Designing a minibinder against a FadR/GntR family regulator

The target is a FadR/GntR family transcriptional regulator from Escherichia coli.

Target sequence: MQSGFDISEFTEARILVECAIIPLATRRIFPAMLSKLENELRLIEENADNPQIADQHDRDFHLLLLQASGNRVLQVFSDVLIAYFEKTRESLPDNDCQYFLDTASKQREILSYIKKGDAQMASELMRVHLLEKKI

Starting binder sequence: MRERIVRRIREALEEMRAGSGAGSGDRRAEAVTLLIIVRAALMLVPFDDEDAAELRRIERSLEESVEAYERAARS

The predicted pose of the binder on its target:
């Protein structure tokens, strides 16, 4: 029986990679990419009562940050993250729109620090956000 | 999807080895992060035996690079 996937160990990997890309994203992000990120956050909020749709936009926010980092080696994590979101789709809360509203709120705070050029605070907030996510 | 992940990891490793004009600190950081990605992929994705063996070889190669790098930094 191959049921050895451990969400907490994958969370460690997400933290290590996704926080590491934030200084690069902060230096390299440009207005068109910021608009795309803000649009994904809006779509999470607008679809908070539809977990399947909101989760896709949560995923896309993280994929855009990886893209904004501009590091082609680190962007390989995008495919791993896509597989993770697909694997965890069945575990999404059905009627907890506050879960997705909270997700968007935390990611807006992260983005606000990226916009200010404060990569250290944005990274710390990403770390805390990922530790607090259930999936 | 499994074949894509393995291909992308191979490509990333080749790019690191062929095109690294970055400083030695940056190269170590890229190796450490790619190592984390390989370990995460092995944890998450049920690769067949051949792909898993290739990824574990890449994992070991990256571990050796990181160790060599850390050893040189202590000298």
């Amino acid at each position: 029986m191959q049921s050895g996937f451990d969400i907490s160990e994958f969370t460690e990997a997400r933290i290590l990679v996704e926080c590491a890309i934030i200084p690069l994203a902060t230096r390299r992000i440009f207005p068109a990419m910021l608009s795309k990120l803000e649009n994904e956050l809006r779509l999470i909020e607008e679809n908070a009562d539809n977990p399947q749709i909101a989760d896709q936009h949560d995923r896309d926010f993280h994929l855009l940050l990886l893209q904004a980092s501009g590091n082609r080696v680190l962007q390989v994590f995008s495919d791993v993250l896509i597989a993770y979101f697909e694997k965890t789709r069945e575990s999404l809360p059905d009627n907890d729109c506050q879960y997705f509203l909270d997700t968007a709120s935390k990611q807006r705070e992260i983005l606000s620090y990226i916009k200010k050029g404060d990569a250290q605070m944005a990274s710390e907030l990403m770390r805390v956000h990922l530790l607090e996510k259930k999936i | 999807m499994r074949e894509r992940i393995v291909r992308r990891i191979r490509e990333a490793l080749e790019e690191m080895r062929a095109g690294s004009g970055a400083g030695s600190g940056d190269r170590r950081a890229e190796a450490v992060t790619l190592l984390i990605i390989v370990r995460a992929a092995l944890m998450l994705v049920p690769f067949d035996d051949e792909d898993a063996a290739e990824l574990r070889r890449i994992e070991r190669s990256l571990e050796e690079s990181v160790e060599a790098y850390e050893r040189a930094a202590r000298s």

All structures and outcomes here are computed rather than measured, with each mutation judged by how a structure prediction model scores the interface.

What happens when the starting binder takes E15L, L34H and A41Q together? The result is far inferior by the score. In the starting design, binder E15 forms a salt bridge with target R72, L34 rests on target V73, and A41 grazes target V80. The variant cannot be placed reliably, so its contacts are unknown. Losing a charge pair and putting polar groups beside valines could both hurt, but the blame cannot be divided. The starting design remains the incumbent, the best so far.

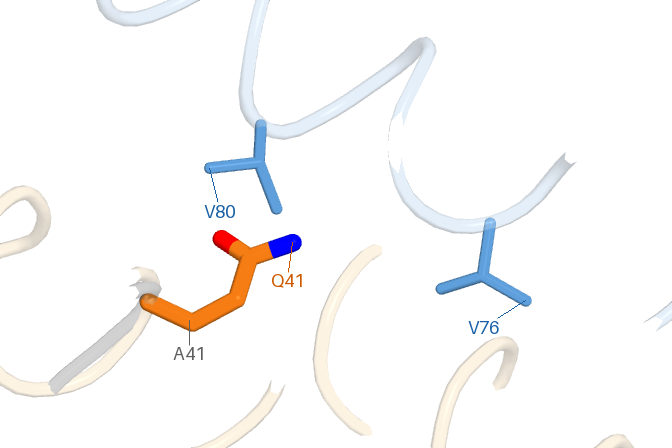
Binder A41Q near target V76 and V80, with the variant overlaid on the earlier pose, the old side chain gray, the new one orange and target residues blue. Each close-up shows one of several predicted models, with close polar atoms joined by dashes; the discussion ignores those that don't recur across predictions.

How does M43I fare in the binder's second helix? It is inferior by the score and is dropped. Binder M43 lies against target F5, E9 and F10, while the isoleucine variant has no dependable pose. In this background, flexible methionine may fit the aromatic patch more easily than a shorter, branched side chain.

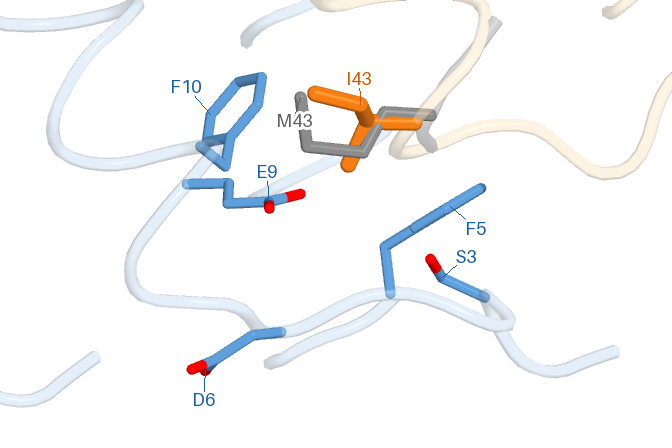
Binder M43I beside target F5, E9 and F10.

What comes of pairing E15K with L44G? By the score, the pair is inferior to the incumbent. Binder E15 gives up the negative charge that complements target R72, and L44 loses a side chain that reaches target F5, F10, V80, A83, Y84 and K87. The new arrangement is uncertain, but charge repulsion, lost hydrophobic surface and a looser helix are all plausible costs.

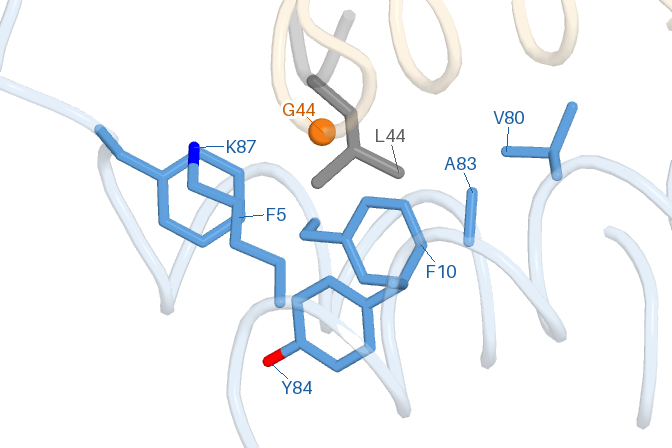
Binder L44G among target F5, F10, V80, A83, Y84 and K87.

And if the mutations are R8M and E30M? This variant is inferior by the score and is set aside. Binder R8 leans on target V76 and forms a salt bridge with target D79, while binder E30 hydrogen bonds to target N71. No trustworthy pose emerges, though methionine would be expected to replace neither polar interaction.

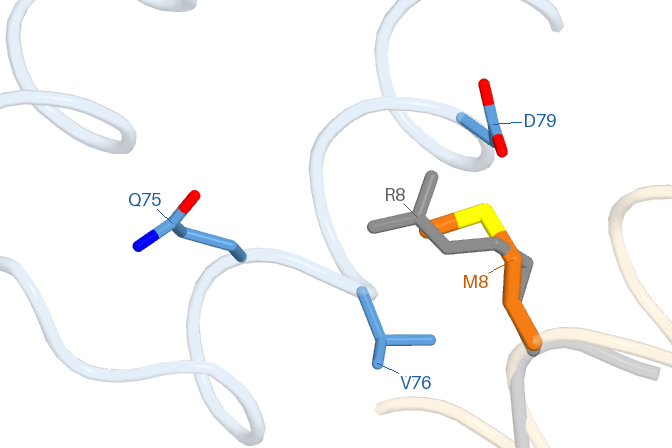
Binder R8M with target Q75, V76 and D79.

What does L44V do? It is far superior by the score and becomes the incumbent. Valine keeps leucine's contacts with target F5, F10, A83, Y84 and K87, giving up V80, and binder I37 now meets target V76. A somewhat smaller hydrophobic side chain may let the second helix settle more closely against the target.

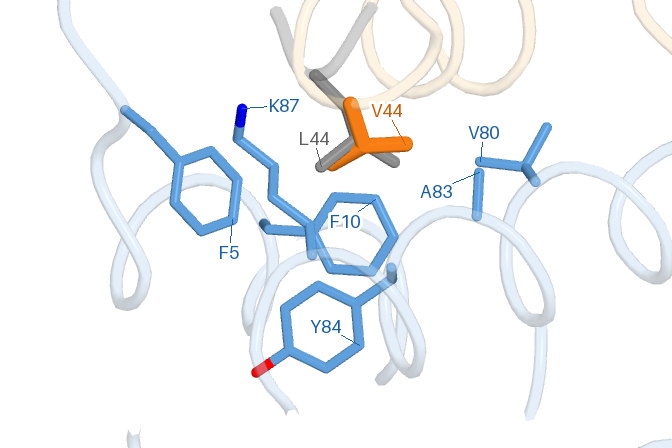
Binder L44V amid target F5, F10, V80, A83, Y84 and K87.

How does this incumbent respond to A12M in its first helix? The mutant proves far inferior by the score and is not kept. Binder A12 contacts target V73. Methionine reaches target R72 as well, and binder T33 gains contact with target V73. These added contacts do not explain the decline.

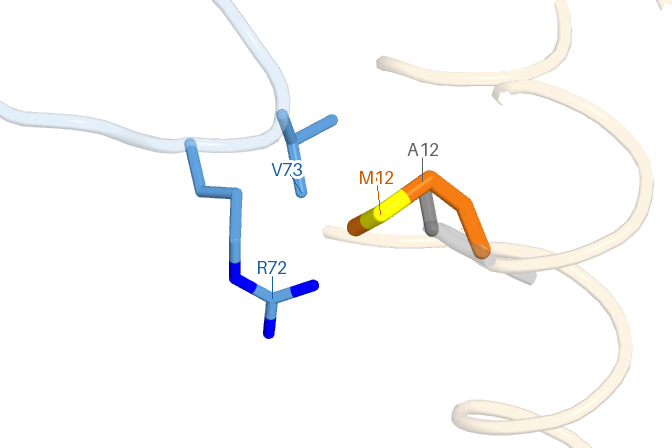
Binder A12M next to target R72 and V73.

What is the effect of S24T, E30D and T33A? Together they are superior by the score, and all are carried forward. Binder S24, in a loop, and E30, in the second helix, have no steady partner in the incumbent, whereas T24 brushes target N71 and D30 brushes target V73. Binder A33 retains threonine's faint contact with target L74 and adds one with V73, and binder R4 settles against target D79. Shorter side chains at 30 and 33 may ease the approach, but no mutation is tested alone.

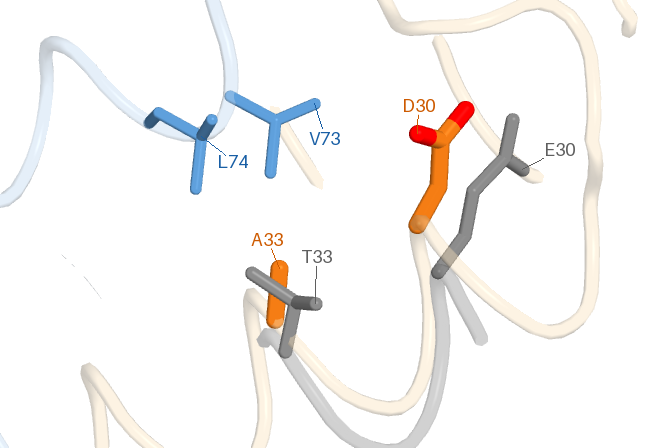
Binder T33A and E30D by target V73 and L74.

What does A12M do with those mutations in place? This time it is superior by the score and joins the incumbent. Where binder A12 only skims target V76, methionine lies across target R72, V73 and V76. Binder D30 also closes on target V73, although R4 loses its packing against target D79 and R8 its hydrogen bond to the target Q75 backbone. The two attempts differ only by S24T, E30D and T33A, which perhaps make room for methionine near target V73. A mutation's value can depend on its surroundings.

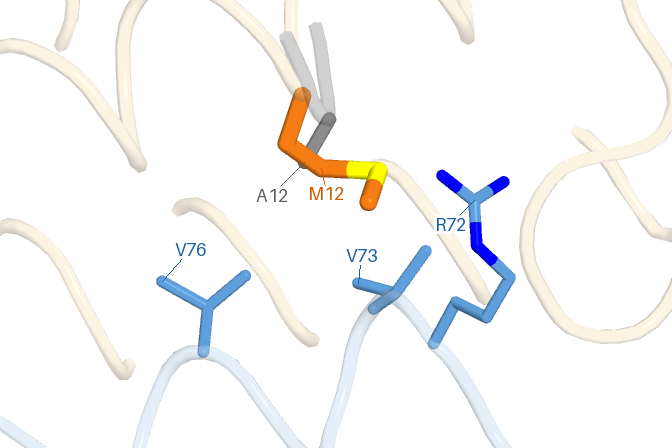
Binder A12M with target R72, V73 and V76.

Where do A33L and V45A lead? To a design far inferior by the score, so neither stays. Binder A33 lightly meets target V73 and L74, while leucine presses on L74 and binder I37 loses its contact with that residue. In the following loop, A45 lacks valine's slight contact with target A83. The binder's first helix gains contacts with target Q75, D79 and V80, to no avail. Leucine may be displacing I37, though V45A could share the cost.

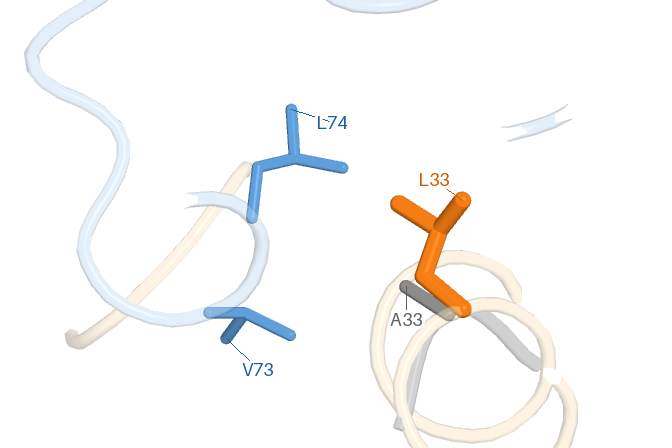
Binder A33L facing target V73 and L74.

How does M43I perform alongside P46S? The combination is superior by the score and becomes the incumbent. Binder position 43 shifts from target E9 and F10 to F5 and E9, and loop residue S46 just reaches target K87, where proline has no steady partner. The backbone of binder V44 gains a hydrogen bond to that lysine, while binder R4 and I5 gain packing against target D79 and V80, respectively. Removing proline may free the backbone, but the background has also changed since M43I was tried alone, so serine cannot simply take the credit.

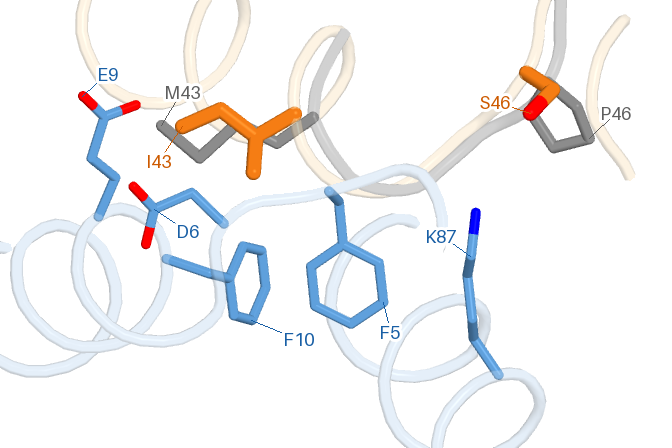
Binder M43I and P46S with target F5, E9, F10 and K87.

What follows from M1S at the binder's N-terminus? It is about level by the score, and the incumbent stands. Binder M1 lies over target I82, A83 and E86, whereas serine makes no lasting contact. Chain ends are often mobile, which may be why this packing counts for little.

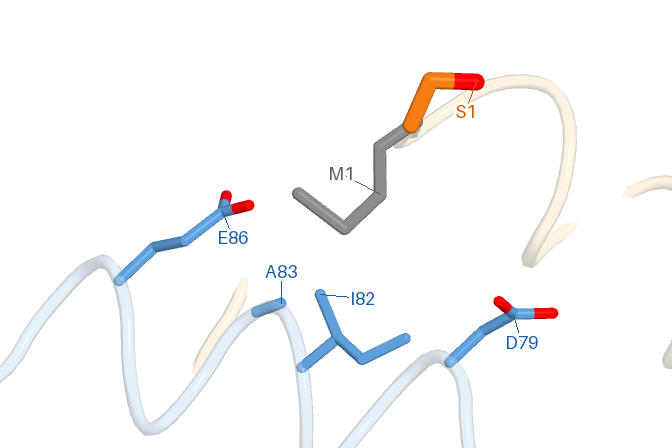
Binder M1S near target I82, A83 and E86.

What about V38T in the second helix? The score is essentially unchanged, and valine stays. Neither side chain engages the target steadily, and threonine has much the same shape as valine. Binder R8 slips off target V76 at no evident cost.

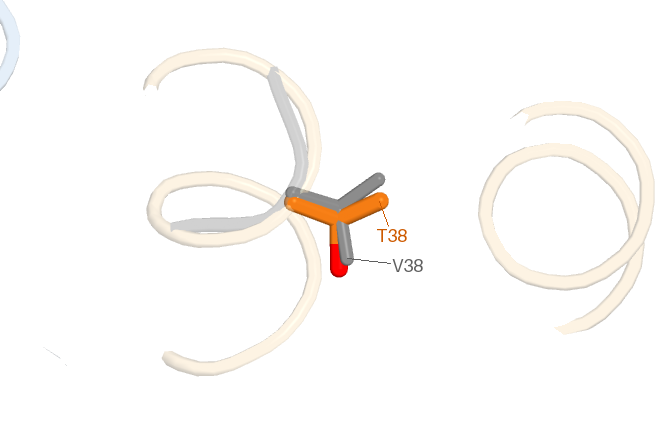
Binder V38T, with no target residue close enough to draw.

How do R8H, E15L and L34K work out together? They are far inferior by the score and are discarded. Binder H8 still touches and hydrogen bonds to target D79, but lacks arginine's salt bridge and its contacts with target Q75 and V76. Binder L15 rests on target R72 without pairing its charge, and K34 presses on target V73, which leucine only grazes. Binder I5, M12 and D30 also lose packing. The missing salt bridges are a plausible cause, though not an isolated one.

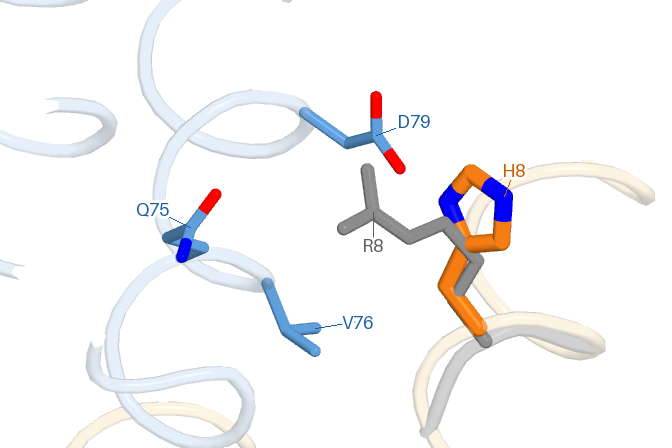
Binder R8H beside target Q75, V76 and D79.

What if I5N, G23H and A40L arrive in one step? By the score, the outcome is far inferior. In the incumbent, binder I5 sits against target D79 and V80, loop residue G23 skirts target N71, R72 and V73, and A40 lies against target F10. The variant's placement is too uncertain to read. Asparagine may be too polar for its site, or histidine or leucine too bulky.

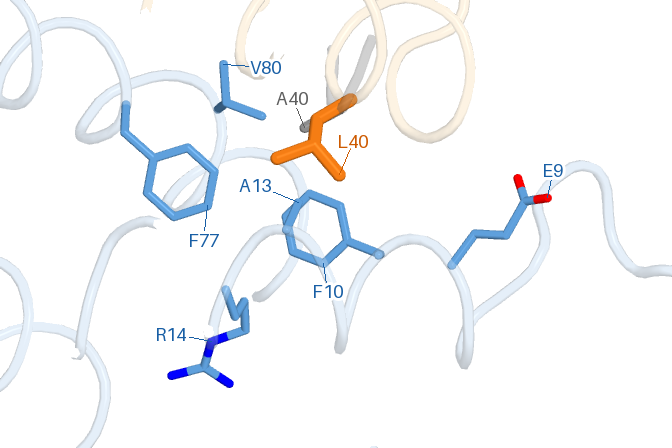
Binder A40L near target F10, A13, F77 and V80, with the variant superimposed on the earlier pose.

What do D51P and S61D do in the binder's third helix? They leave the design inferior by the score and are not adopted. Neither position holds a target contact before or after, yet binder I36 loses its packing against target A13. Proline and aspartate are both poor helix formers, so the effect may travel through the binder's fold.

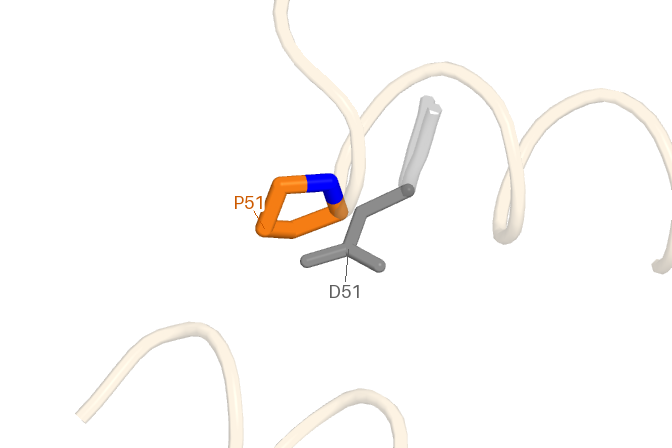
Binder D51P, with no target residue within drawing range.

How is I37L received? It is far inferior by the score, so isoleucine remains. Binder I37 fits among target L74, V76 and F77, and with leucine the model cannot settle on a pose. The two residues are equal in size and similarly hydrophobic, which suggests that this site selects for shape.

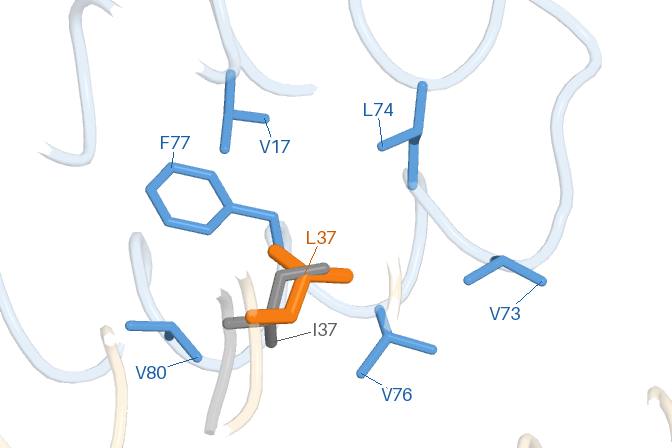
Binder I37L surrounded by target residues including L74, V76 and F77.

What results from I5G in the first helix? A variant far inferior to the incumbent by the score. Binder I5 covers target D79 and V80, whereas glycine scarcely reaches D79. Binder R4 also loses its salt bridge to target D79, and A41 its contact with target V80. Isoleucine appears to help seat both helices, and glycine may also destabilize the first.

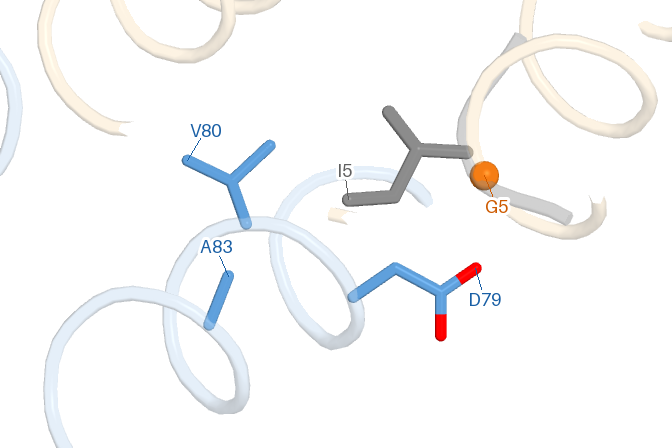
Binder I5G with target D79, V80 and A83.

How does the binder's loop take G23P? Variant and incumbent are roughly tied by the score, so glycine is retained. Proline rests on target V73, replacing glancing contacts with target N71, R72 and V73. Binder A33 firms up against target L74 while R8 leaves target V76, and these shifts may cancel out.

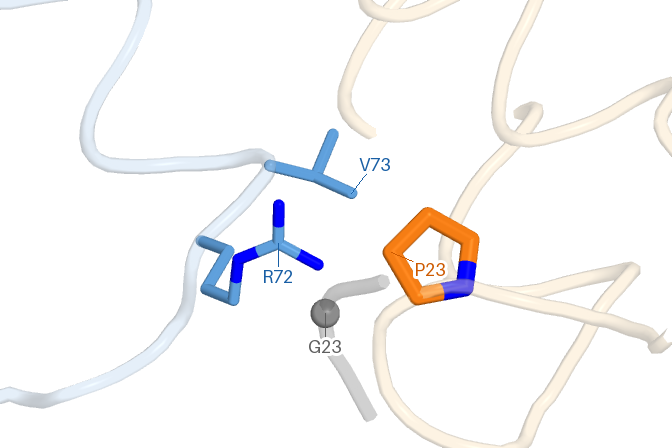
Binder G23P by target R72 and V73, with the old binder overlaid on the new pose.

What do R4L, I9M and I36A produce? The design is far inferior by the score and is not taken up. Binder L4 has none of arginine's packing or charge pairing with target D79, and A36 only grazes target A13 and L16, which isoleucine covers. Binder M9 meets target V76 more fully than I9 does, and I37 gains target V17, but binder M1, I5 and R8 each lose packing. The losses at 4 and 36 are likely contributors, though their effects cannot be separated.

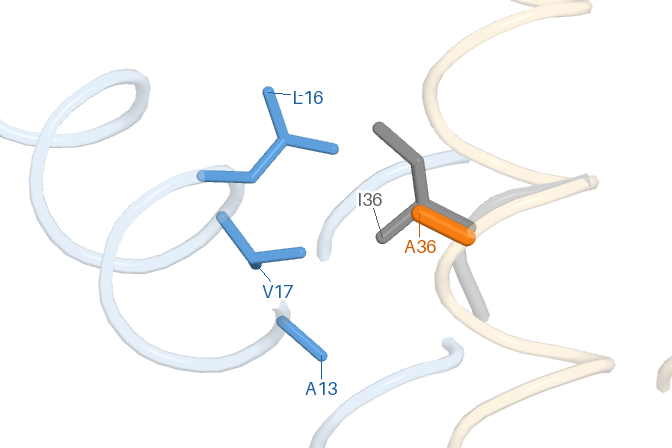
Binder I36A opposite target A13, L16 and V17.

The best design overall carries A12M, S24T, E30D, T33A, M43I, L44V and P46S. It is far superior to the start by the score, and its interface is predicted with confidence.

Final binder sequence: MRERIVRRIREMLEEMRAGSGAGTGDRRADAVALLIIVRAALIVVSFDDEDAAELRRIERSLEESVEAYERAARS

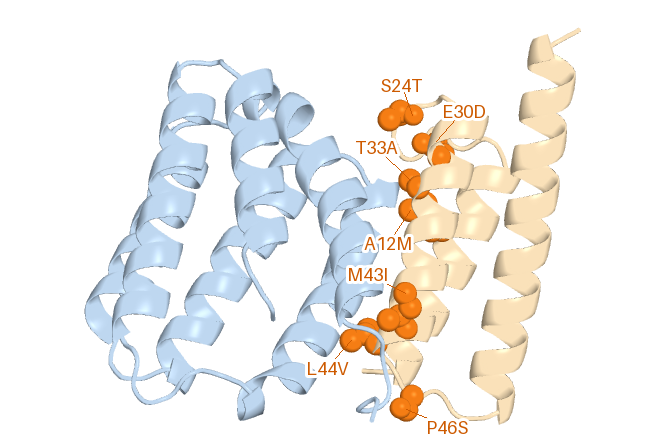
The whole final complex, with the target pale blue, the binder pale orange and side chains that differ from the start as orange spheres.

What, then, does this target want from a binder? The predictions favor a hydrophobic second helix with closely fitted side chains. Binder I36 covers target A13 and L16, I37 fits target L74, V76 and F77, and the small A40 and A41 meet target F10 and V80. At binder position 44, facing target F10, A83 and Y84, valine is much preferred to leucine. Binder I43, against target F5 and E9, is favored as part of a pair with S46.

On the first helix, the predictions favor hydrophobic contacts flanked by complementary charges: binder I5 on target V80, R4 and R8 paired with target D79, and E15 paired with target R72. Binder M12 helps across target R72, V73 and V76, but only once T24, D30 and A33 are present.

The clearest things to avoid, by these predictions, are leucine at binder position 37 and glycine at 5. Combined mutations also argue, less directly, against removing the salt bridges, enlarging 33 or 40, stripping down 36 or 44, and putting proline in the third helix. Binder positions 1, 23 and 38 tolerate M1S, G23P and V38T without a predicted gain.